# Editing a nanobody against a Siphonobacter YCII-related domain-containing protein

Target sequence: MQYYIQAYDFTDENALIRRMQARPAHLQRMRELKQAGHFIMGGAILSDAGAMIGSVIIMDFPEEFMLMKWLETEPYLLEKVWDRIEIKPFRQAEV

Starting nanobody: QVQLVESGGGLVQAGGSLRLSCAVSGRISSRSLMGWFRQAPGKEREFVATILSLSDLTLYADSVKGRFTISRDTAKNMVFLQMNSLKIEDTALYYCAVLPDIRTFRWYDESDYKYWGQGTQVTVSS

This is the structural model for those sequences.
């Protein structure tokens, strides 16, 4: 099952600093998930001024518990980067 | 119907420890967050800690991180809050709460938690 994850960051004055500090670990985790065939695509949501303000991620997990295990180690959750989080079933269009 | 019953509150001296328990009756989703909130006299209710039902994801308010530990016993349908190095500021009514499904949520926001216990009082004295 594919999953759509969309999150927006906290908006306090230190929010971007927290994202940038956690980002190396986040990208490393995404590379590991990509090698395992789970990370499909993702990236930062940008403000009109080009600042990172959120994330979009498409994941593919055969079992729901694997999605939950990913969340256990997600640096953007653990370091309080993501504020509002949306997780939905997803079907990629064939084009 | 989901019902939550907290226990383990009481009077404790500053620097002491206390363990809260929450018994969950009824059916909850594996995608739920089980959390603790607290309300001090004259203050708004605030987030303390939460744990994902299906995994070991734990999240804490900054004010309790390193001192409090949330855990669960899925076989007994229970969640626990171990409180160490207690401070006078930790005096509050402590509530267990459930966020039923992590679809669209803020893990710390009480308005996303739909089921609530009646609370257990923790009083920290000098």
């Amino acid at each position: 099952m594919q999953y759509y994850i969309q999150a927006y960051d906290f908006t306090d004055e230190n929010a971007l600093i927290r994202r940038m500090q956690a980002r190396p670990a986040h990208l490393q985790r995404m590379r590991e998930l990509k090698q395992a065939g789970h990370f499909i695509m993702g990236g930062a949501i940008l403000s009109d001024a080009g600042a990172m303000i959120g994330s979009v991620i498409i994941m593919d997990f055969p079992e729901e518990f694997m999605l939950m295990k990913w969340l256990e180690t997600e640096p953007y959750l653990l370091e309080k980067v993501w504020d509002r989080i949306e997780i939905k079933p997803f079907r990629q269009a064939e084009v | 119907q989901v019902q939550l019953v907290e226990s383990g509150g009481g009077l404790v001296q500053a620097g002491g420890s206390l363990r809260l328990s929450c018994a969950v009756s009824g059916r909850i989703s594996s995608r739920s967050l089980m959390g603790w909130f607290r309300q001090a006299p004259g203050k708004e209710r605030e987030f303390v800690a939460t744990i994902l039902s299906l995994s070991d994801l734990t999240l804490y308010a900054d004010s309790v991180k390193g001192r409090f530990t949330i855990s669960r016993d899925t076989a007994k349908n229970m969640v626990f809050l171990q409180m160490n190095s207690l401070k006078i500021e930790d005096t509050a009514l402590y509530y267990c709460a459930v966020l039923p499904d992590i679809r669209t949520f803020r893990w710390y926001d009480e308005s996303d938690y739909k089921y609530w216990g009646q609370g257990t009082q923790v009083t920290v004295s000098s």

The site on this YCII-related protein combined a helical face (E64, M68, L71, E72, L78), a strand running from D83 to K88, and loop residues including F10 and K80. The nanobody's CDR1 and CDR2 met the helical face, CDR3 lay along the strand, and framework residues reached target K80. Numbering is sequential along each chain rather than by an antibody scheme.

All structures and binding effects here are model predictions, not experimental findings. The starting design served as the first running best.

## Step 1: R to G at position 31, L to M at position 54

Predicted binding was much weaker, with no reliable pose. In CDR1, R31 had formed a salt bridge with target E64 and rested against M68, while L54 in CDR2 had touched target F65 and M68. Glycine offers neither charge nor reach, a plausible cause, though the edits were not separated.

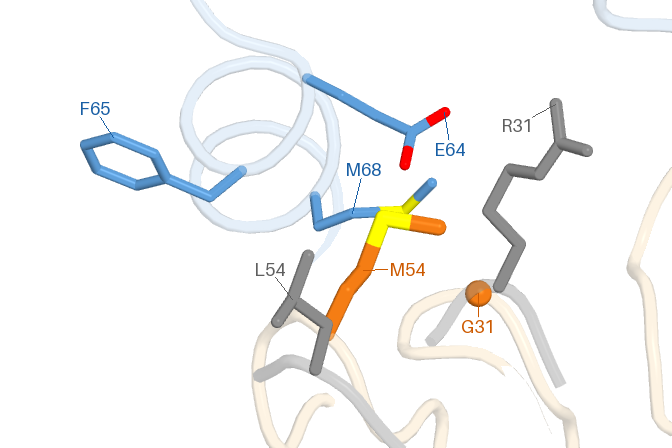
R to G at 31 and L to M at 54 near target E64, F65 and M68, with old side chains gray, new ones orange and target residues blue. These views use one predicted model apiece and draw its polar contacts as dashes; the text counts only contacts that most of the models share.

## Step 2: T to Y at position 104, W to Y at position 107

This CDR3 pair made predicted binding much weaker and left the pose uncertain. T104 had only grazed the target strand, and W107 had leaned on target K80. Those contacts did not explain so large a loss.

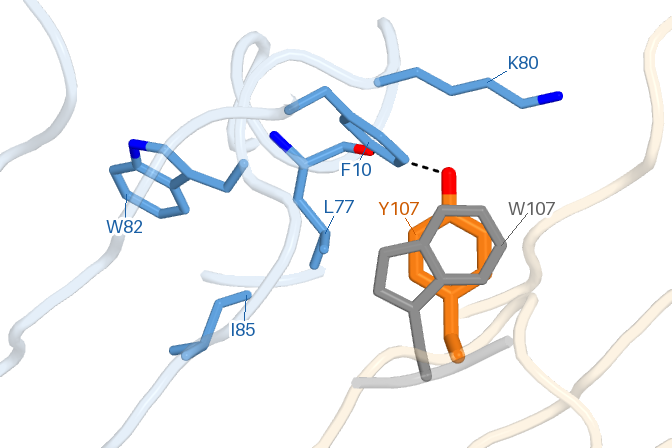
W to Y at 107 near target F10, K80 and W82.

## Step 3: I to F at position 102, F to D at position 105, W to Y at position 107

Predicted binding became much weaker. The nanobody shifted pose, putting F102 against target M68, L71 and E72, and Y107 against F65. F105 had packed against target I85 and hydrogen-bonded to it backbone to backbone, whereas D105 held no stable contact. A charge probably suited that hydrophobic spot poorly.

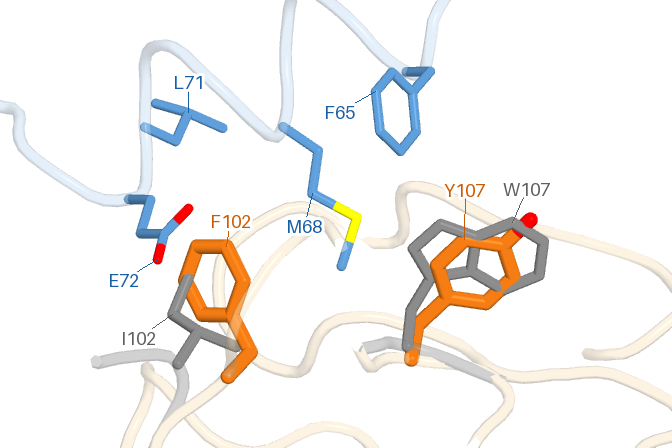
I to F at 102 and W to Y at 107 near target F65, M68, L71 and E72.

## Step 4: S to T at position 30, R to Q at position 31

Much weaker predicted binding followed, without a dependable pose. S30 had only brushed target E64, so the likelier cause was position 31, where neutral glutamine could not replace the salt bridge to E64.

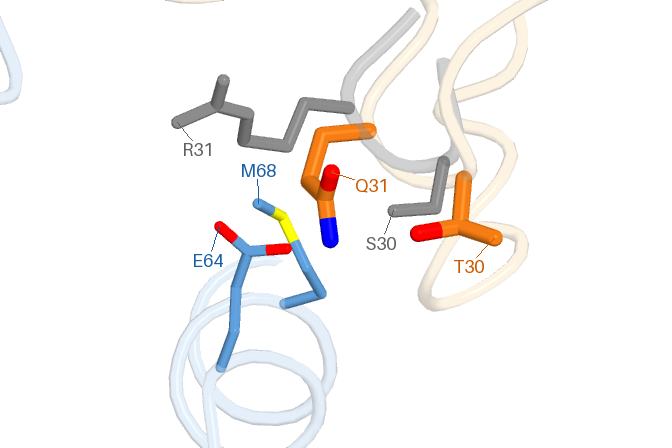
S to T at 30 and R to Q at 31 near target E64 and M68.

## Step 5: L to M at position 54, R to Q at position 106

The variant was predicted to bind much more weakly and could not be placed confidently. R106 in CDR3 had lain against target D83 and R84. Glutamine removed a like charge near R84 but also the salt bridge to D83. The methionine, shared with step 1, could equally have contributed.

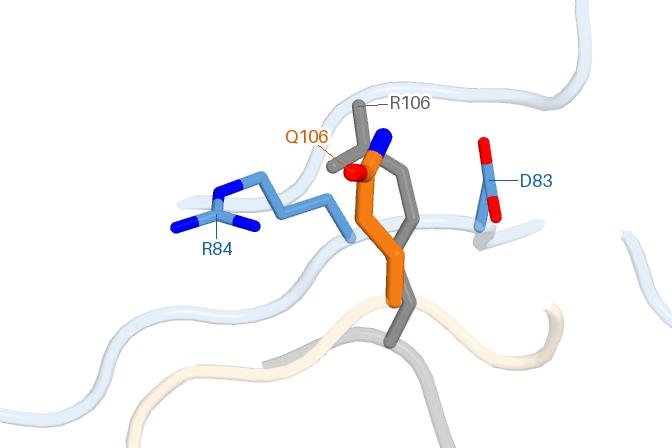
R to Q at 106 near target D83 and R84.

## Step 6: L to Y at position 52, T to N at position 104

Predicted binding was weaker. Y52 in CDR2 touched target M68 as leucine had, and N104 gained hydrogen bonding to target R84. However, binder R31 and S55 both lost contact with M68, perhaps displaced by the larger ring.

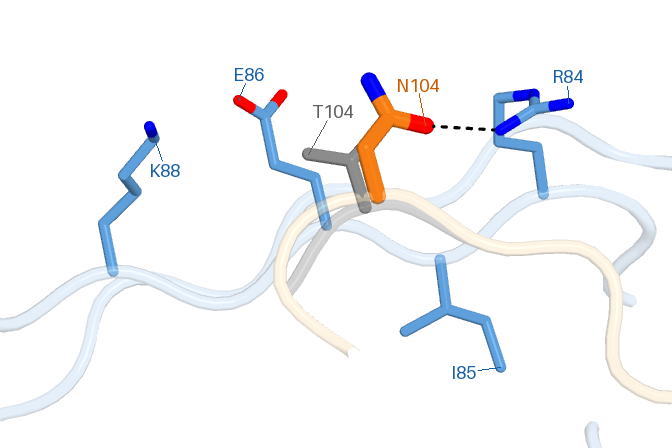
T to N at 104 near target R84, I85 and E86.

## Step 7: S to Y at position 55, L to G at position 57, W to E at position 107

These edits gave weaker predicted binding. The nanobody moved to another surface, with G57 hydrogen-bonding through its backbone to target Q21 and E107 against target G50 and M52. Losing the CDR2 contacts of S55 with target M68, and of L57 with L71 and E72, may have released it from the helix.

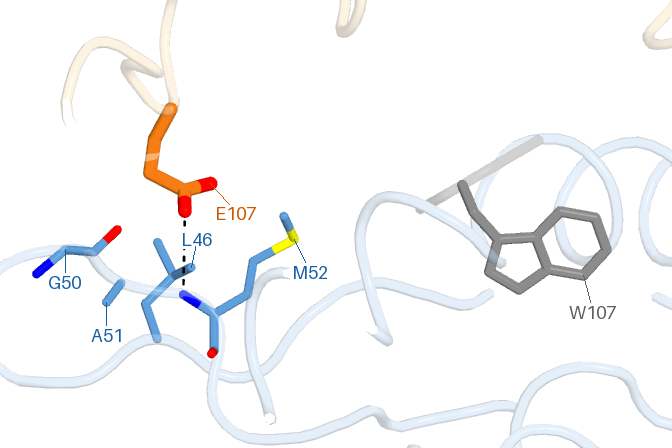
W to E at 107 near target G50 and M52.

## Step 8: R to E at position 31, F to M at position 105, Y to W at position 108

Predicted binding was far weaker, and no trustworthy pose emerged. Glutamate would be expected to repel target E64. The other edits removed the ring beside target I85 and the hydroxyl of Y108, a CDR3 residue that had touched target F10 and hydrogen-bonded to D83.

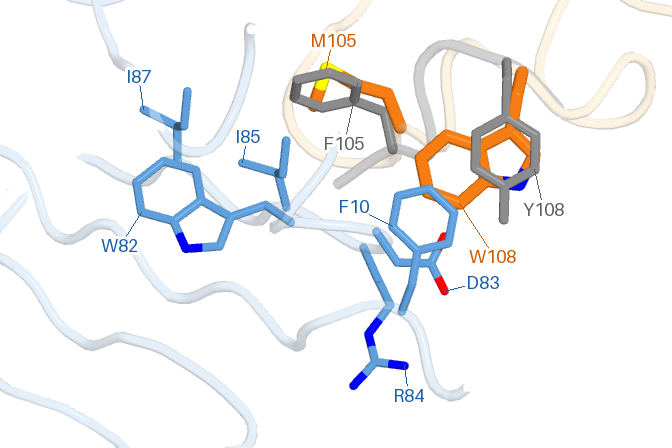
F to M at 105 and Y to W at 108 near target F10, D83 and I85.

## Step 9: R to S at position 31, S to T at position 55, T to I at position 104

The result was much weaker predicted binding. T55 spread across target F65, M68, K69 and E72, hydrogen-bonding to the last, and I104 met target E86. S31 still touched target M68 but lost E64, suggesting that added packing did not make up for the salt bridge.

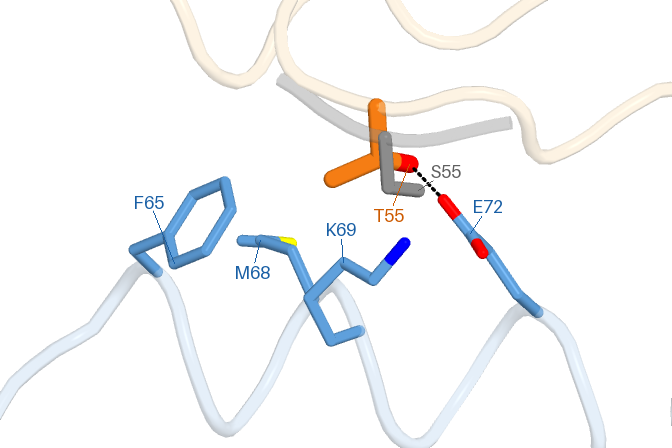
S to T at 55 near target F65, M68, K69 and E72.

## Step 10: L to I at position 54, T to K at position 104, F to L at position 105

Predicted binding turned much weaker, with the pose unresolved. Leucine kept position 105 hydrophobic but lacked the flat ring that had covered target I85. Lysine at 104 would have been near both acidic E86 and basic K88 on the target. No single cause could be identified.

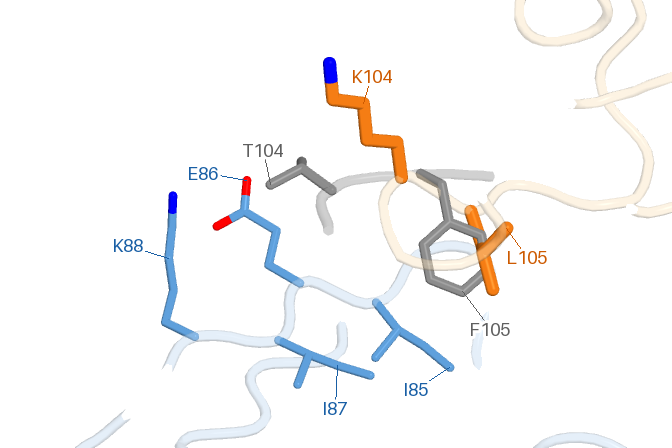
T to K at 104 and F to L at 105 near target I85, E86 and K88.

## Step 11: R to M at position 31, D to R at position 56, F to Y at position 105

The model predicted much weaker binding and settled on no pose. D56 in CDR2 had hydrogen-bonded through its backbone to target E72 despite their like charges, so arginine looked complementary. Any benefit may have been outweighed by losing the charge at 31 or adding a hydroxyl beside hydrophobic target I85.

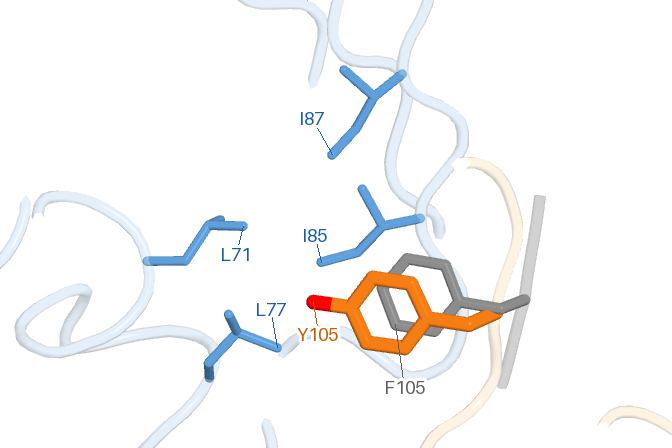
F to Y at 105 near target L71, L77, I85 and I87.

## Step 12: L to V at position 52, T to L at position 104, Y to M at position 108

Predicted binding came out weaker. The shorter V52 no longer held target M68, and M108 stayed against target F10 but lost the hydrogen bond to D83. New contacts, including L104 against target R84 and E86, apparently did not compensate.

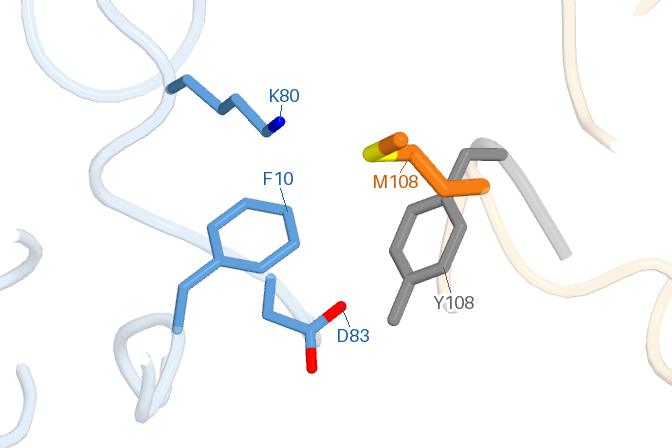
Y to M at 108 near target F10, K80 and D83.

## Step 13: R to Y at position 31, D to K at position 56, I to V at position 102

Here predicted binding was much weaker, and the placement was unreliable. Tyrosine could not form the salt bridge to target E64, and valine shortened a CDR3 side chain that had reached target M68 and I87. A positive charge at 56, near target E72, again brought no rescue.

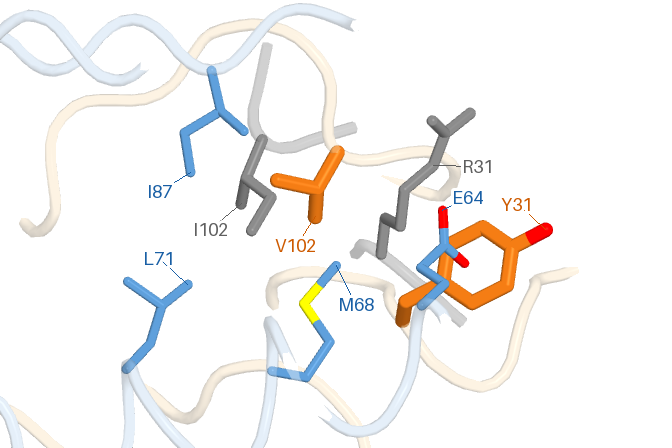
R to Y at 31 and I to V at 102 near target E64, M68 and I87.

## Step 14: W to Y at position 107, Y to H at position 108

Predicted binding was stronger, and this variant became the running best. H108 kept the contact with target F10 and the hydrogen bond to D83 using a smaller ring. Y107 only skimmed the target around K80 and W82, while binder S55 gained contact with target E72 and lost its hydrogen bond to M68. Smaller rings may have fitted better together, but tyrosine at 107 had also appeared in steps 2 and 3, so it was no guarantee of a gain.

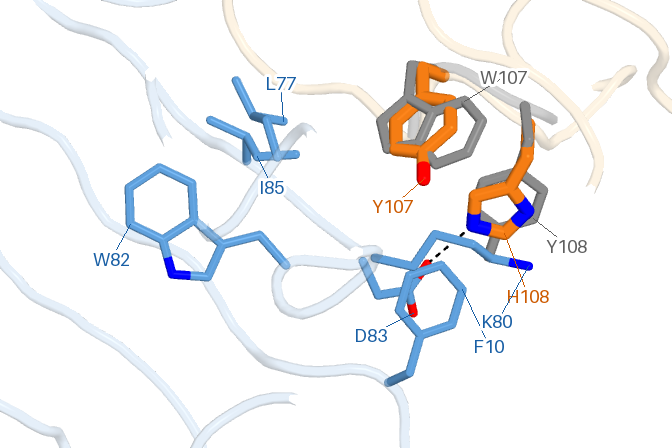
W to Y at 107 and Y to H at 108 near target F10, K80, W82 and D83.

## Step 15: S to K at position 55, T to F at position 58, H to K at position 108

Against the new running best, predicted binding was much weaker, with no credible pose. Both CDR2 edits added bulk, at 55 beside target M68 and E72, and at 58 where threonine had grazed L78. Lysine at 108 could in principle pair with target D83, but offered no ring for F10.

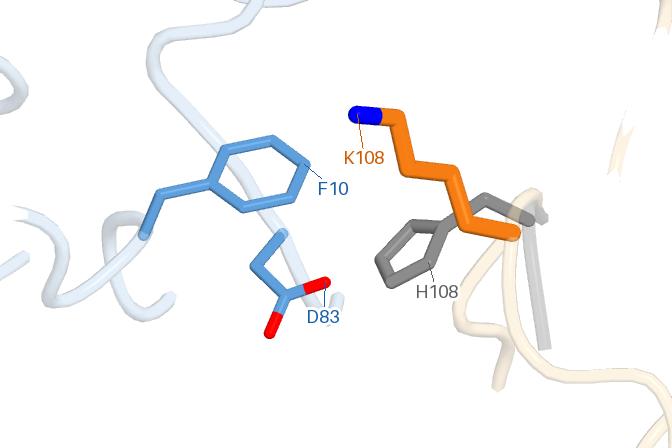
H to K at 108 near target F10 and D83.

## Step 16: S to D at position 30, D to E at position 56, T to I at position 104

Predicted binding was essentially unchanged, so these edits were not kept. D30 lost a faint contact with target E64, E56 preserved the backbone hydrogen bond to target E72, and I104 rested on E86. This tolerance pointed further toward position 31 in steps 4 and 9.

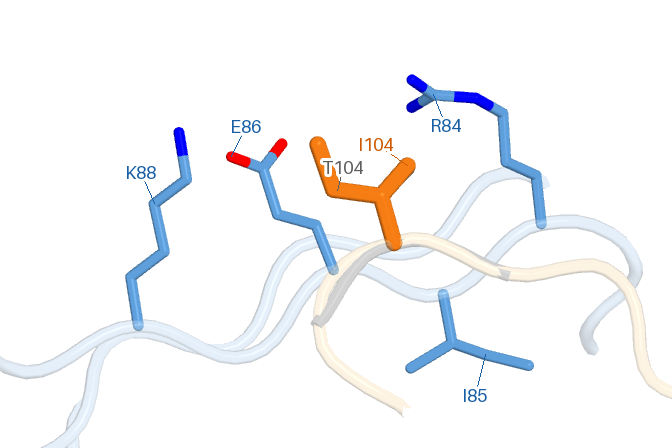
T to I at 104 near target R84, I85, E86 and K88.

## Step 17: L to G at position 54, R to G at position 103, T to Y at position 104

Stronger predicted binding made this the running best. L54 had already lost steady contact with the target, and glycine just brushed M68. G103 retained the backbone-to-backbone hydrogen bond with target I87, which needed no arginine side chain. Y104 lay against target E86, where threonine had made only light contact. The neighbouring glycine may have eased the ring's fit, though no edit was isolated.

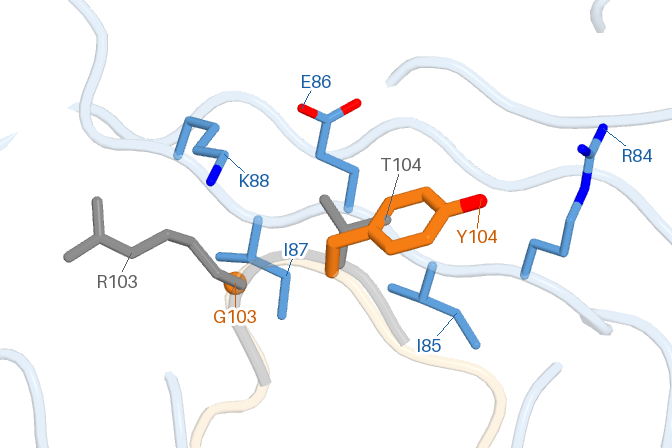
R to G at 103 and T to Y at 104 near target E86, I87 and K88.

## The resulting design

The overall best carried the edits of steps 14 and 17. Its predicted binding was much stronger than that of the start, and its modelled interface was confident. It included both tyrosines that had fared badly together in step 2, so their effect evidently depended on the surrounding sequence.

Final nanobody: QVQLVESGGGLVQAGGSLRLSCAVSGRISSRSLMGWFRQAPGKEREFVATILSGSDLTLYADSVKGRFTISRDTAKNMVFLQMNSLKIEDTALYYCAVLPDIGYFRYHDESDYKYWGQGTQVTVSS

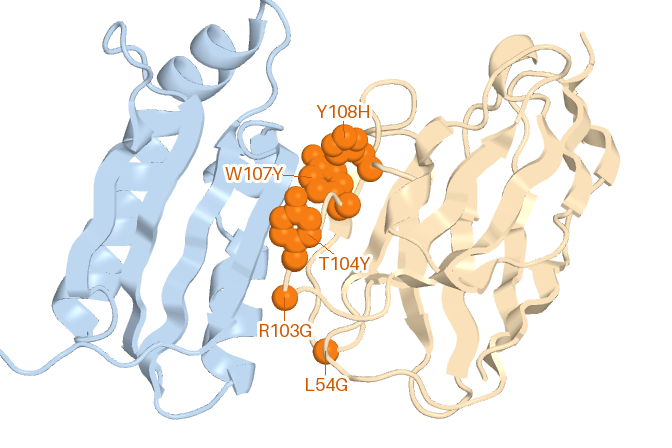
The whole final complex, with the target pale blue, the binder pale orange and side chains that differ from the start as orange spheres.

## What this target wants from a binder

On the helical face, the predictions favored binder R31 pairing with target E64, L52 and I102 against M68, and L57 and L59 covering L71, L77 and L78. A small S55 and an acidic residue at 56 sat beside target E72, and framework D62 paired with target K80.

Along the strand, they favored backbone hydrogen bonds from binder positions 103 and 105 to target I87 and I85, with phenylalanine at 105 and R106 against target D83 and R84. Binder position 108 suited a ring able to touch target F10 and hydrogen-bond to D83. Glycines at 54 and 103 and tyrosines at 104 and 107 worked in combination.

The main edits to avoid were replacements of R31 or F105, which always accompanied much weaker predicted binding, and added bulk at 55. Because every step combined edits, these preferences remained inferences.